Interviewer: The target is CoA pyrophosphatase from Pseudomonadota.

Target sequence: MSAALLEDLTSLDPESLRARIRARVLAEPTFDVGYDWRLASISASAAQRPRRPFPDSPVHAAVLVPLVERTSGITVLLTQRASHLKTHAGQISFPGGRIEPQDVDPVAAALREAEEEIGLARDRVEIVGFLPDHLVISGFRVTPVVAFVQPEFSLTIDATEVEEAFEMPLAHVLEPRNHLPRTRWFDGYEVEFTDLAFESRIIWGATAGMLLTFYRMLGASRP

Starting minibinder: RKLTFEERLEKFVELVKEAFEEEGENAKLLPVYNRIVKKFDFDFAEFEVAFEEAYDAYEEFLRQ

The predicted pose of the binder on its target:
Amino acid sequence: MSAALLEDLTSLDPESLRARIRARVLAEPTFDVGYDWRLASISASAAQRPRRPFPDSPVHAAVLVPLVERTSGITVLLTQRASHLKTHAGQISFPGGRIEPQDVDPVAAALREAEEEIGLARDRVEIVGFLPDHLVISGFRVTPVVAFVQPEFSLTIDATEVEEAFEMPLAHVLEPRNHLPRTRWFDGYEVEFTDLAFESRIIWGATAGMLLTFYRMLGASRP
Amino acid sequence: RKLTFEERLEKFVELVKEAFEEEGENAKLLPVYNRIVKKFDFDFAEFEVAFEEAYDAYEEFLRQ
Repeated sequence: MSAALLEDLTSLDPESLRARIRARVLAEPTFDVGYDWRLASISASAAQRPRRPFPDSPVHAAVLVPLVERTSGITVLLTQRASHLKTHAGQISFPGGRIEPQDVDPVAAALREAEEEIGLARDRVEIVGFLPDHLVISGFRVTPVVAFVQPEFSLTIDATEVEEAFEMPLAHVLEPRNHLPRTRWFDGYEVEFTDLAFESRIIWGATAGMLLTFYRMLGASRP
Repeated sequence: RKLTFEERLEKFVELVKEAFEEEGENAKLLPVYNRIVKKFDFDFAEFEVAFEEAYDAYEEFLRQ
């Protein structure tokens, strides 16, 4: 979907943006769809496009997409992962992880992980819906759980997993000038990625992909 | 003792590079990555770093 087809979301006041979010997120997870997220932007007229060679049995994970309802505007609560590598800063990611046997559904997993990693209390969180499952190359199928979060929360960081939690204005994601597209070529595929730069941070990989999917869902024209 | 992520990643990259050299001009990134990564117990975030390292190794291999 090209940027020319997307509504300018940066002009919505917070209440209008909240209503848009509720209207556009999916009511149910999409676990059973053989979905290649990088092909989601391809036109419907390409109905017979070959699927990428993804694993047959990806590990199922869930993440919380925590949208903090501040009076100044909605923010996204993100983590900087703890890094044990001299040459890599920790990734920016949503709270989340593998769905475990005790989790009754992806929502339970996302809430459990958020509480474990950053101490976000479940009673601060209102689940509103889902983004499409995000298939990470050769490893994970991620169910993104979208939630509103009351701003009066306290966090307790598990320093073994998380270096820092921080908030990024949702408006930053909704401004296409902040989207940094790039292309990779391998195995005969042209694969498009988009990074997000925020202050001194670069958001990349699955986190950036899910944020961009969210952006496109919010701005897409209804037929 | 349990290996650190850094130690596991170094071994992973070594194996990936060895596989590219063994397969030569026919080497493909995803088949090599998928075969090698299964030998490691990476968590969600670790997989993404491992893929980036494999991609960098593949690009270097192609430039030779």

Designer: Every structure and every effect on binding here is a computed prediction, not a measurement.

Interviewer: What does E to M at binder position 48 do?

Designer: It is predicted to be harmful, so E48 stays. This helix 3 glutamate lies against target W204, G205 and A206, hydrogen bonding to Q91 and the A206 backbone. Methionine lacks the carboxylate for those bonds, which may be why the mutant has no reliable placement.

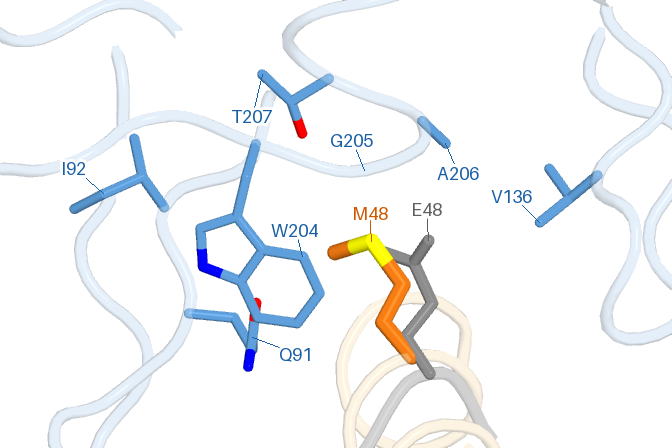
E to M at position 48 near target Q91, W204 and A206, with the old side chain gray, the new one orange and target residues blue. These views use one predicted model apiece and draw its polar contacts as dashes; the text follows the consensus of the predictions, so the two can differ.

Interviewer: And Y to W at position 55?

Designer: The mutant ranks lower and is dropped. In helix 3, tryptophan keeps tyrosine's contacts with target R184 and F186, adding F193 and a bond to the W185 backbone. New salt bridges to R184 also form, but binder L29 and L30 lose their backbone bonds to target D187, which may outweigh the gains.

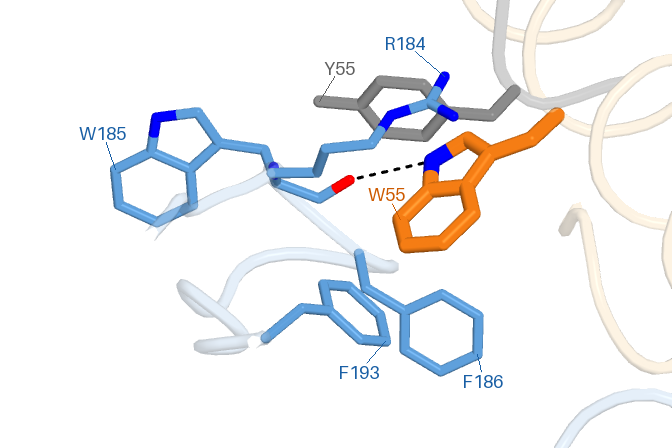
Y to W at position 55, with target R184, W185, F186 and F193.

Interviewer: What about F to N at position 51?

Designer: The predicted effect is negative, so F51 remains. Its ring rests on target I137 from helix 3, whereas the mutant cannot be positioned with confidence. A small polar amide probably suits that hydrophobic neighbour poorly.

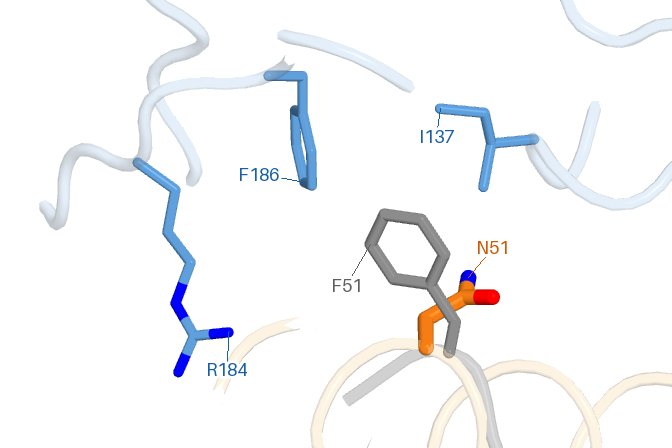
F to N at position 51, beside target I137, R184 and F186.

Interviewer: How does L to I at position 30 fare?

Designer: It is predicted to be harmless, but brings no gain and is not kept. Both isomers touch target F186 from helix 2 and bond to D187 through their backbone. Isoleucine's added contacts with target P53 and I137 make no evident difference.

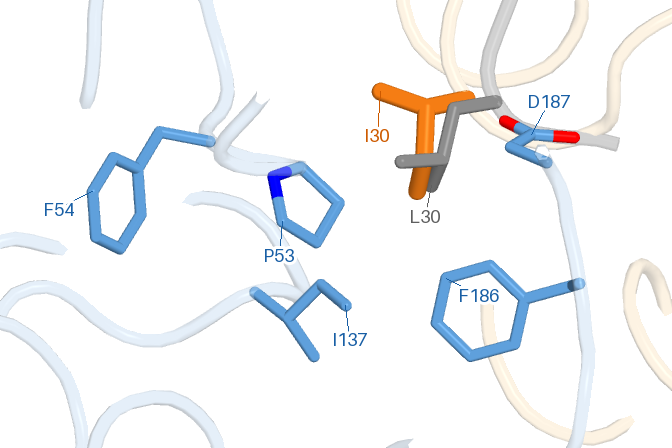
L to I at position 30, among target P53, I137, F186 and D187.

Interviewer: And P to I at position 31?

Designer: The predicted effect is neutral, and proline stays. Either residue only grazes target D187, so this helix 2 position probably contributes little to the interface.

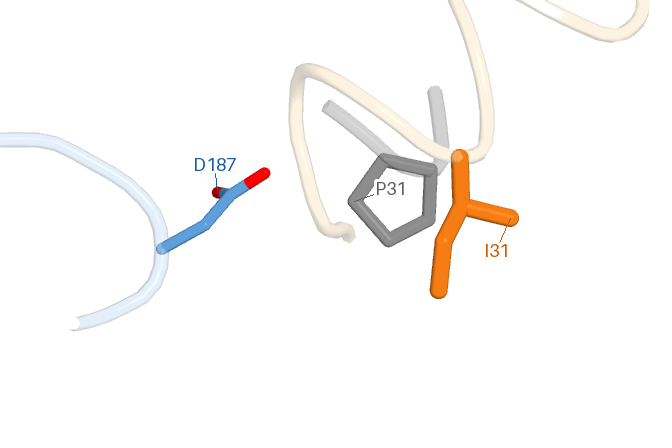
P to I at position 31, near target D187.

Interviewer: What happens with F to R at position 47?

Designer: It is predicted to be helpful, and this mutant becomes the working design. Phenylalanine in helix 3 leans on target F140. Arginine preserves that contact, reaches S138 and hydrogen bonds to its backbone, so a long chain with a donor tip seems to suit the site. Elsewhere, binder E6 gains a bond to the target's H84 backbone, binder E53 bonds to target T87, and binder E52 meets target H88.

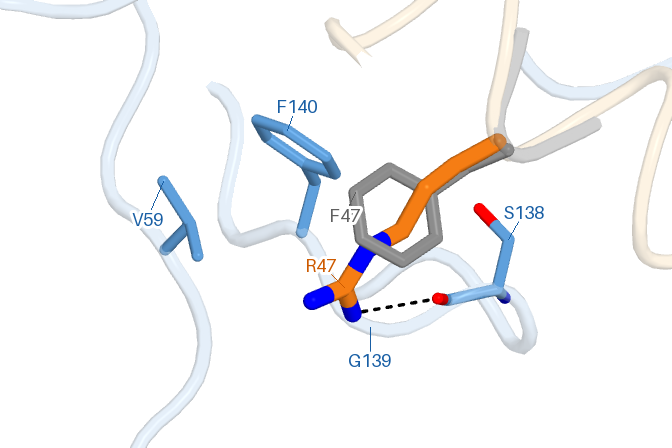
F to R at position 47, with target S138, G139 and F140.

Interviewer: What about Y to T at position 33?

Designer: That ranks lower than the working design, so Y33 stays. Tyrosine extends from helix 2 to touch target S138 and bond to its backbone. Threonine makes no lasting contact, presumably because it is too short.

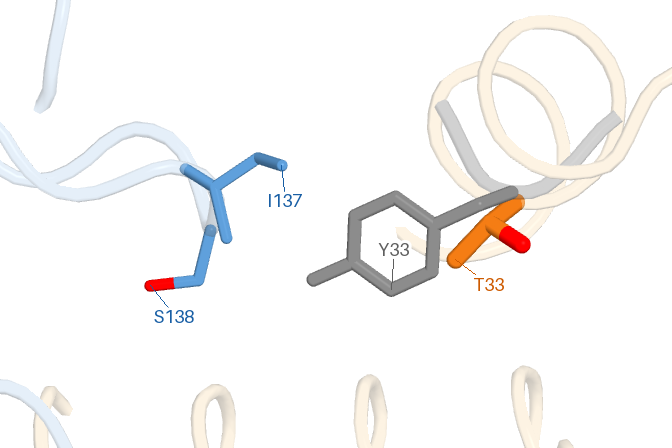
Y to T at position 33, near target I137 and S138.

Interviewer: And R to W at position 47?

Designer: The predicted effect is negative, and arginine is retained. Tryptophan covers target V59, S138, G139 and F140 but gives up the S138 backbone bond. Binder E6 loses its bond too, and binder F44 parts from target V136 and A206, suggesting that the bulky ring disturbs the fit.

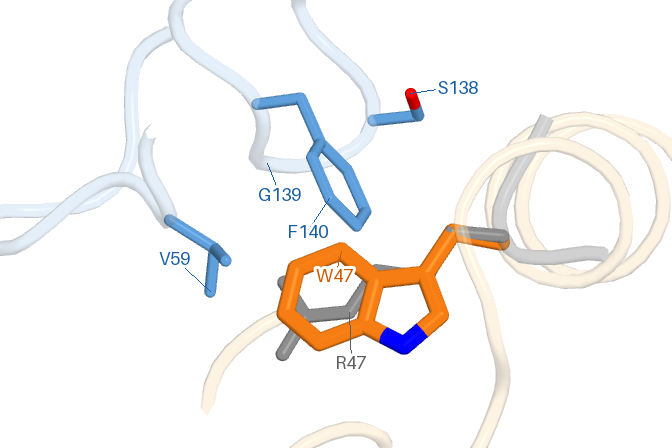
R to W at position 47, among target V59, S138, G139 and F140.

Interviewer: How about E to S at position 6?

Designer: It is predicted to be harmful and is discarded. The helix 1 glutamate lies on target L85 and bonds to the H84 backbone, while serine merely brushes L85. Binder E52 and E53 also lose their respective links to target H88 and T87, so shortening this side chain may loosen the hold on that loop.

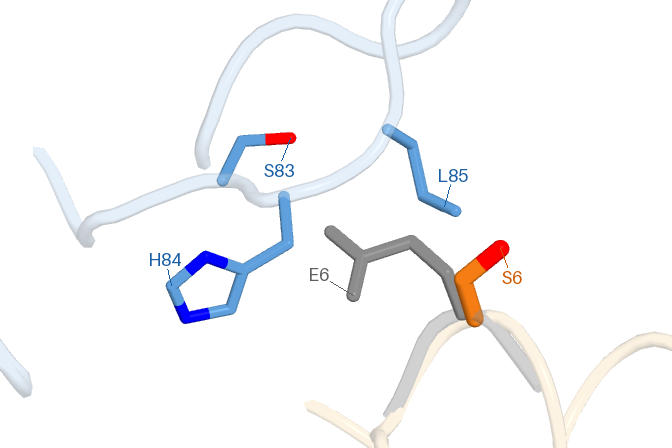
E to S at position 6, beside target S83, H84 and L85.

Interviewer: What does A to W at position 45 do?

Designer: It ranks about level, so alanine stays. Alanine touches target R81 from helix 3; tryptophan adds V63, Q91, S93 and a bond to the G96 backbone. Losses elsewhere, including the salt bridge from binder D43 to target R81, may cancel the benefit.

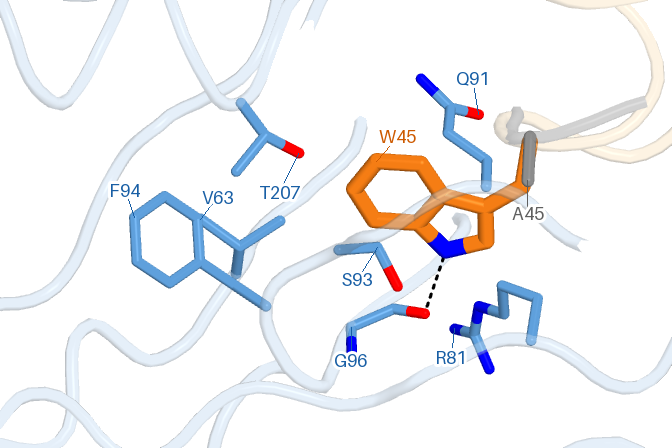
A to W at position 45, with target V63, R81, Q91, S93 and G96.

Interviewer: And E to L at position 48?

Designer: The predicted effect is strongly negative, and the mutation is rejected. In the working design, glutamate still nestles against target W204, G205 and A206 and bonds to the A206 backbone. Leucine's side chain cannot hydrogen bond, a plausible reason that no dependable binding arrangement emerges.

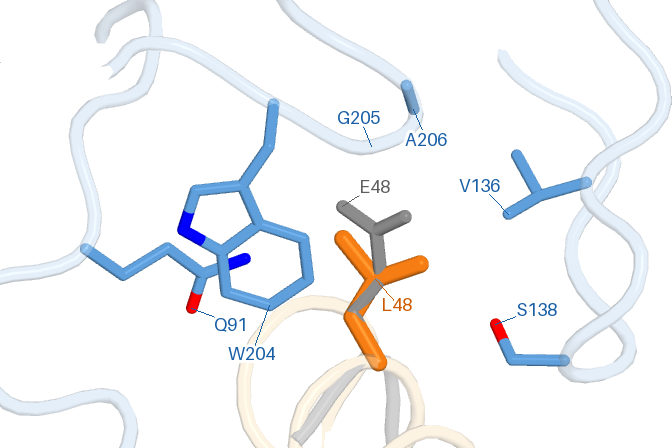
E to L at position 48, overlaid on the working design's pose near target W204, G205 and A206.

Interviewer: What about E to M at position 48, now with R47 in the binder?

Designer: It ranks far lower and is set aside. The mutant's placement is again uncertain, suggesting that similar length and flexibility cannot replace glutamate's bond to target A206.

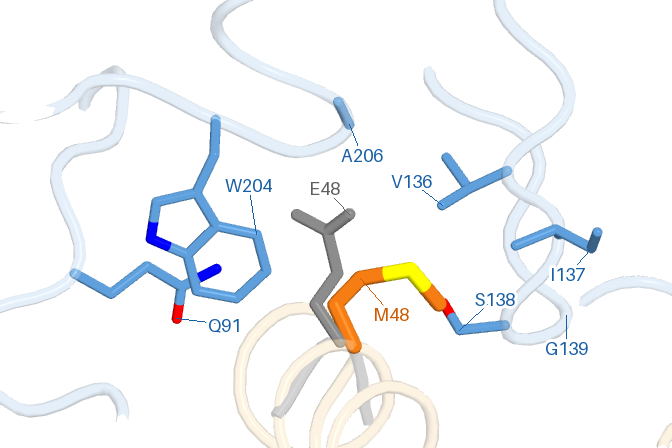
E to M at position 48, overlaid on the working design's pose near target Q91, W204 and A206.

Interviewer: And E to S at position 48?

Designer: It is predicted to be very harmful, so it is not adopted. Serine only skims target Q91, S138 and W204, and the A206 bond is gone. Polarity without reach appears insufficient.

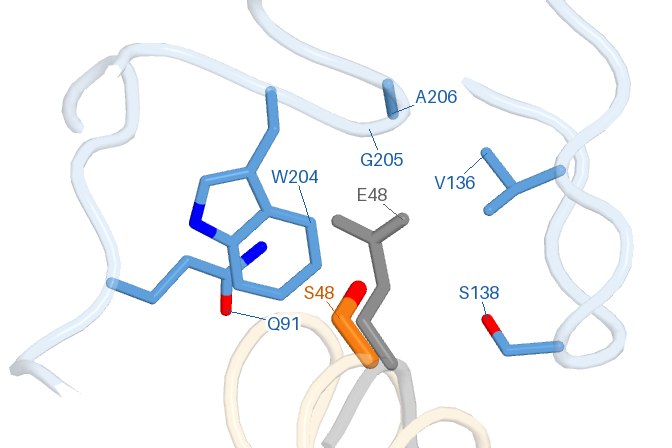
E to S at position 48, among target Q91, S138, W204 and A206.

Interviewer: How does E to W at position 48 fare?

Designer: This mutant ranks much lower, leaving glutamate in place. With no trustworthy pose, its contacts cannot be read, but a large ring is probably a poor substitute for a carboxylate beside the target's A206 backbone.

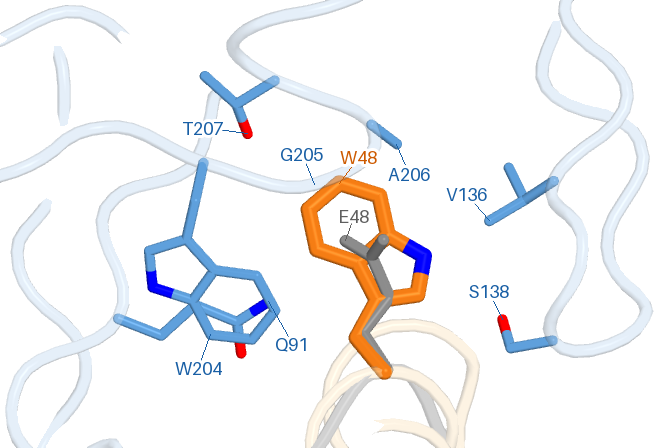
E to W at position 48, overlaid on the working design's pose near target W204, A206 and T207.

Interviewer: What happens with R to D at position 47?

Designer: The predicted effect is negative, so R47 remains. Aspartate still touches target S138 but loses the backbone bond and the F140 contact, consistent with a short side chain lacking a donor. Binder Y33 also loses its bond to target S138, and binder F51 its contact there.

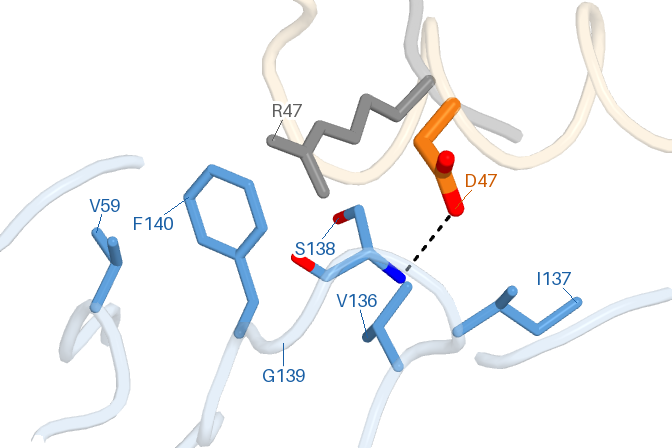
R to D at position 47, beside target I137, S138 and F140.

Interviewer: And F to L at position 44?

Designer: It ranks higher and joins R47 in the working design. Phenylalanine, early in helix 3, contacts target V136, F140, V142 and A206. Leucine keeps only F140 and V142, and binder E6 loses its bond to target H84. The smaller hydrophobic residue may fit more comfortably, but the contacts do not explain the gain.

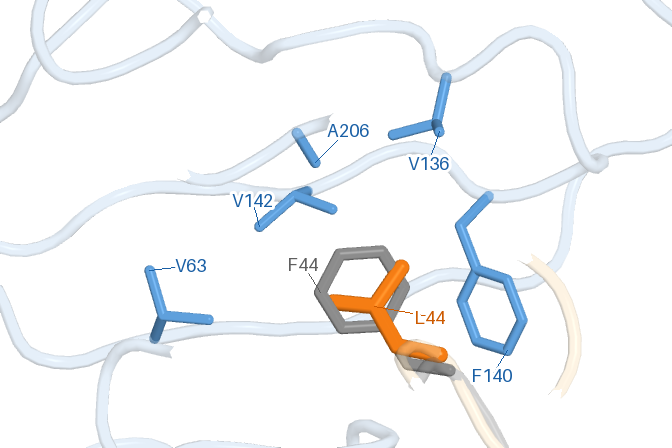
F to L at position 44, among target V136, F140, V142 and A206.

Interviewer: What about A to N at position 45?

Designer: It is predicted to be harmless, without improvement, so alanine stays. Asparagine retains the contact with target R81 and adds Q91. As with tryptophan, extra contact here seems to buy little.

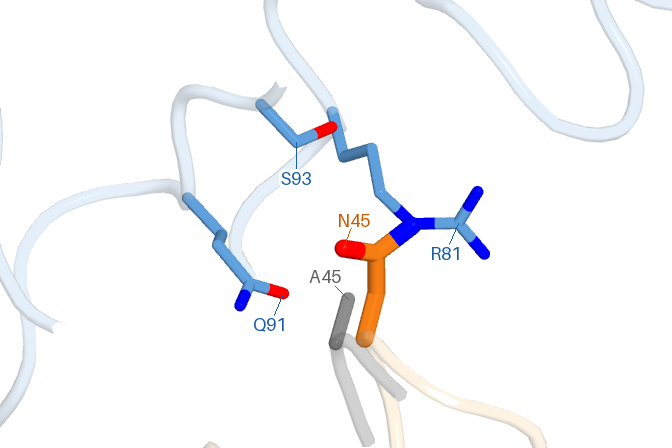
A to N at position 45, with target R81, Q91 and S93.

Interviewer: Which design is best overall?

Designer: The one carrying F to R at position 47 and F to L at position 44. It ranks far higher than the start, and its interface is predicted with confidence.

Final sequence: RKLTFEERLEKFVELVKEAFEEEGENAKLLPVYNRIVKKFDFDLAEREVAFEEAYDAYEEFLRQ

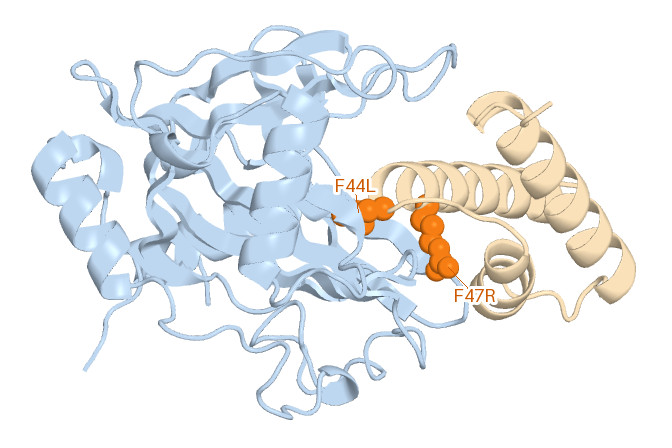
The final complex, with the target pale blue, the binder pale orange and the mutated side chains L44 and R47 as orange spheres.

Interviewer: What does this target want from a binder?

Designer: The predictions favor an interface centred on helix 3, above all a glutamate at position 48 reaching the target's A206 backbone. They prefer arginine at 47 and tyrosine at 33, both bonding to the target's S138 backbone. They also favor hydrophobic partners for hydrophobic patches: leucine over phenylalanine at 44 against target F140 and V142, and phenylalanine at 51 against target I137. Further out, tyrosine suits position 55 and glutamate position 6, and the backbone bonds from binder 29 and 30 to target D187 look worth preserving.

Binder positions 30, 31 and 45 tolerate the mutations tried. The predictions argue against replacing E48, shortening the side chains at 6, 33, 47 or 51, and putting tryptophan at 47 or 55, where broader contact comes with lost hydrogen bonds.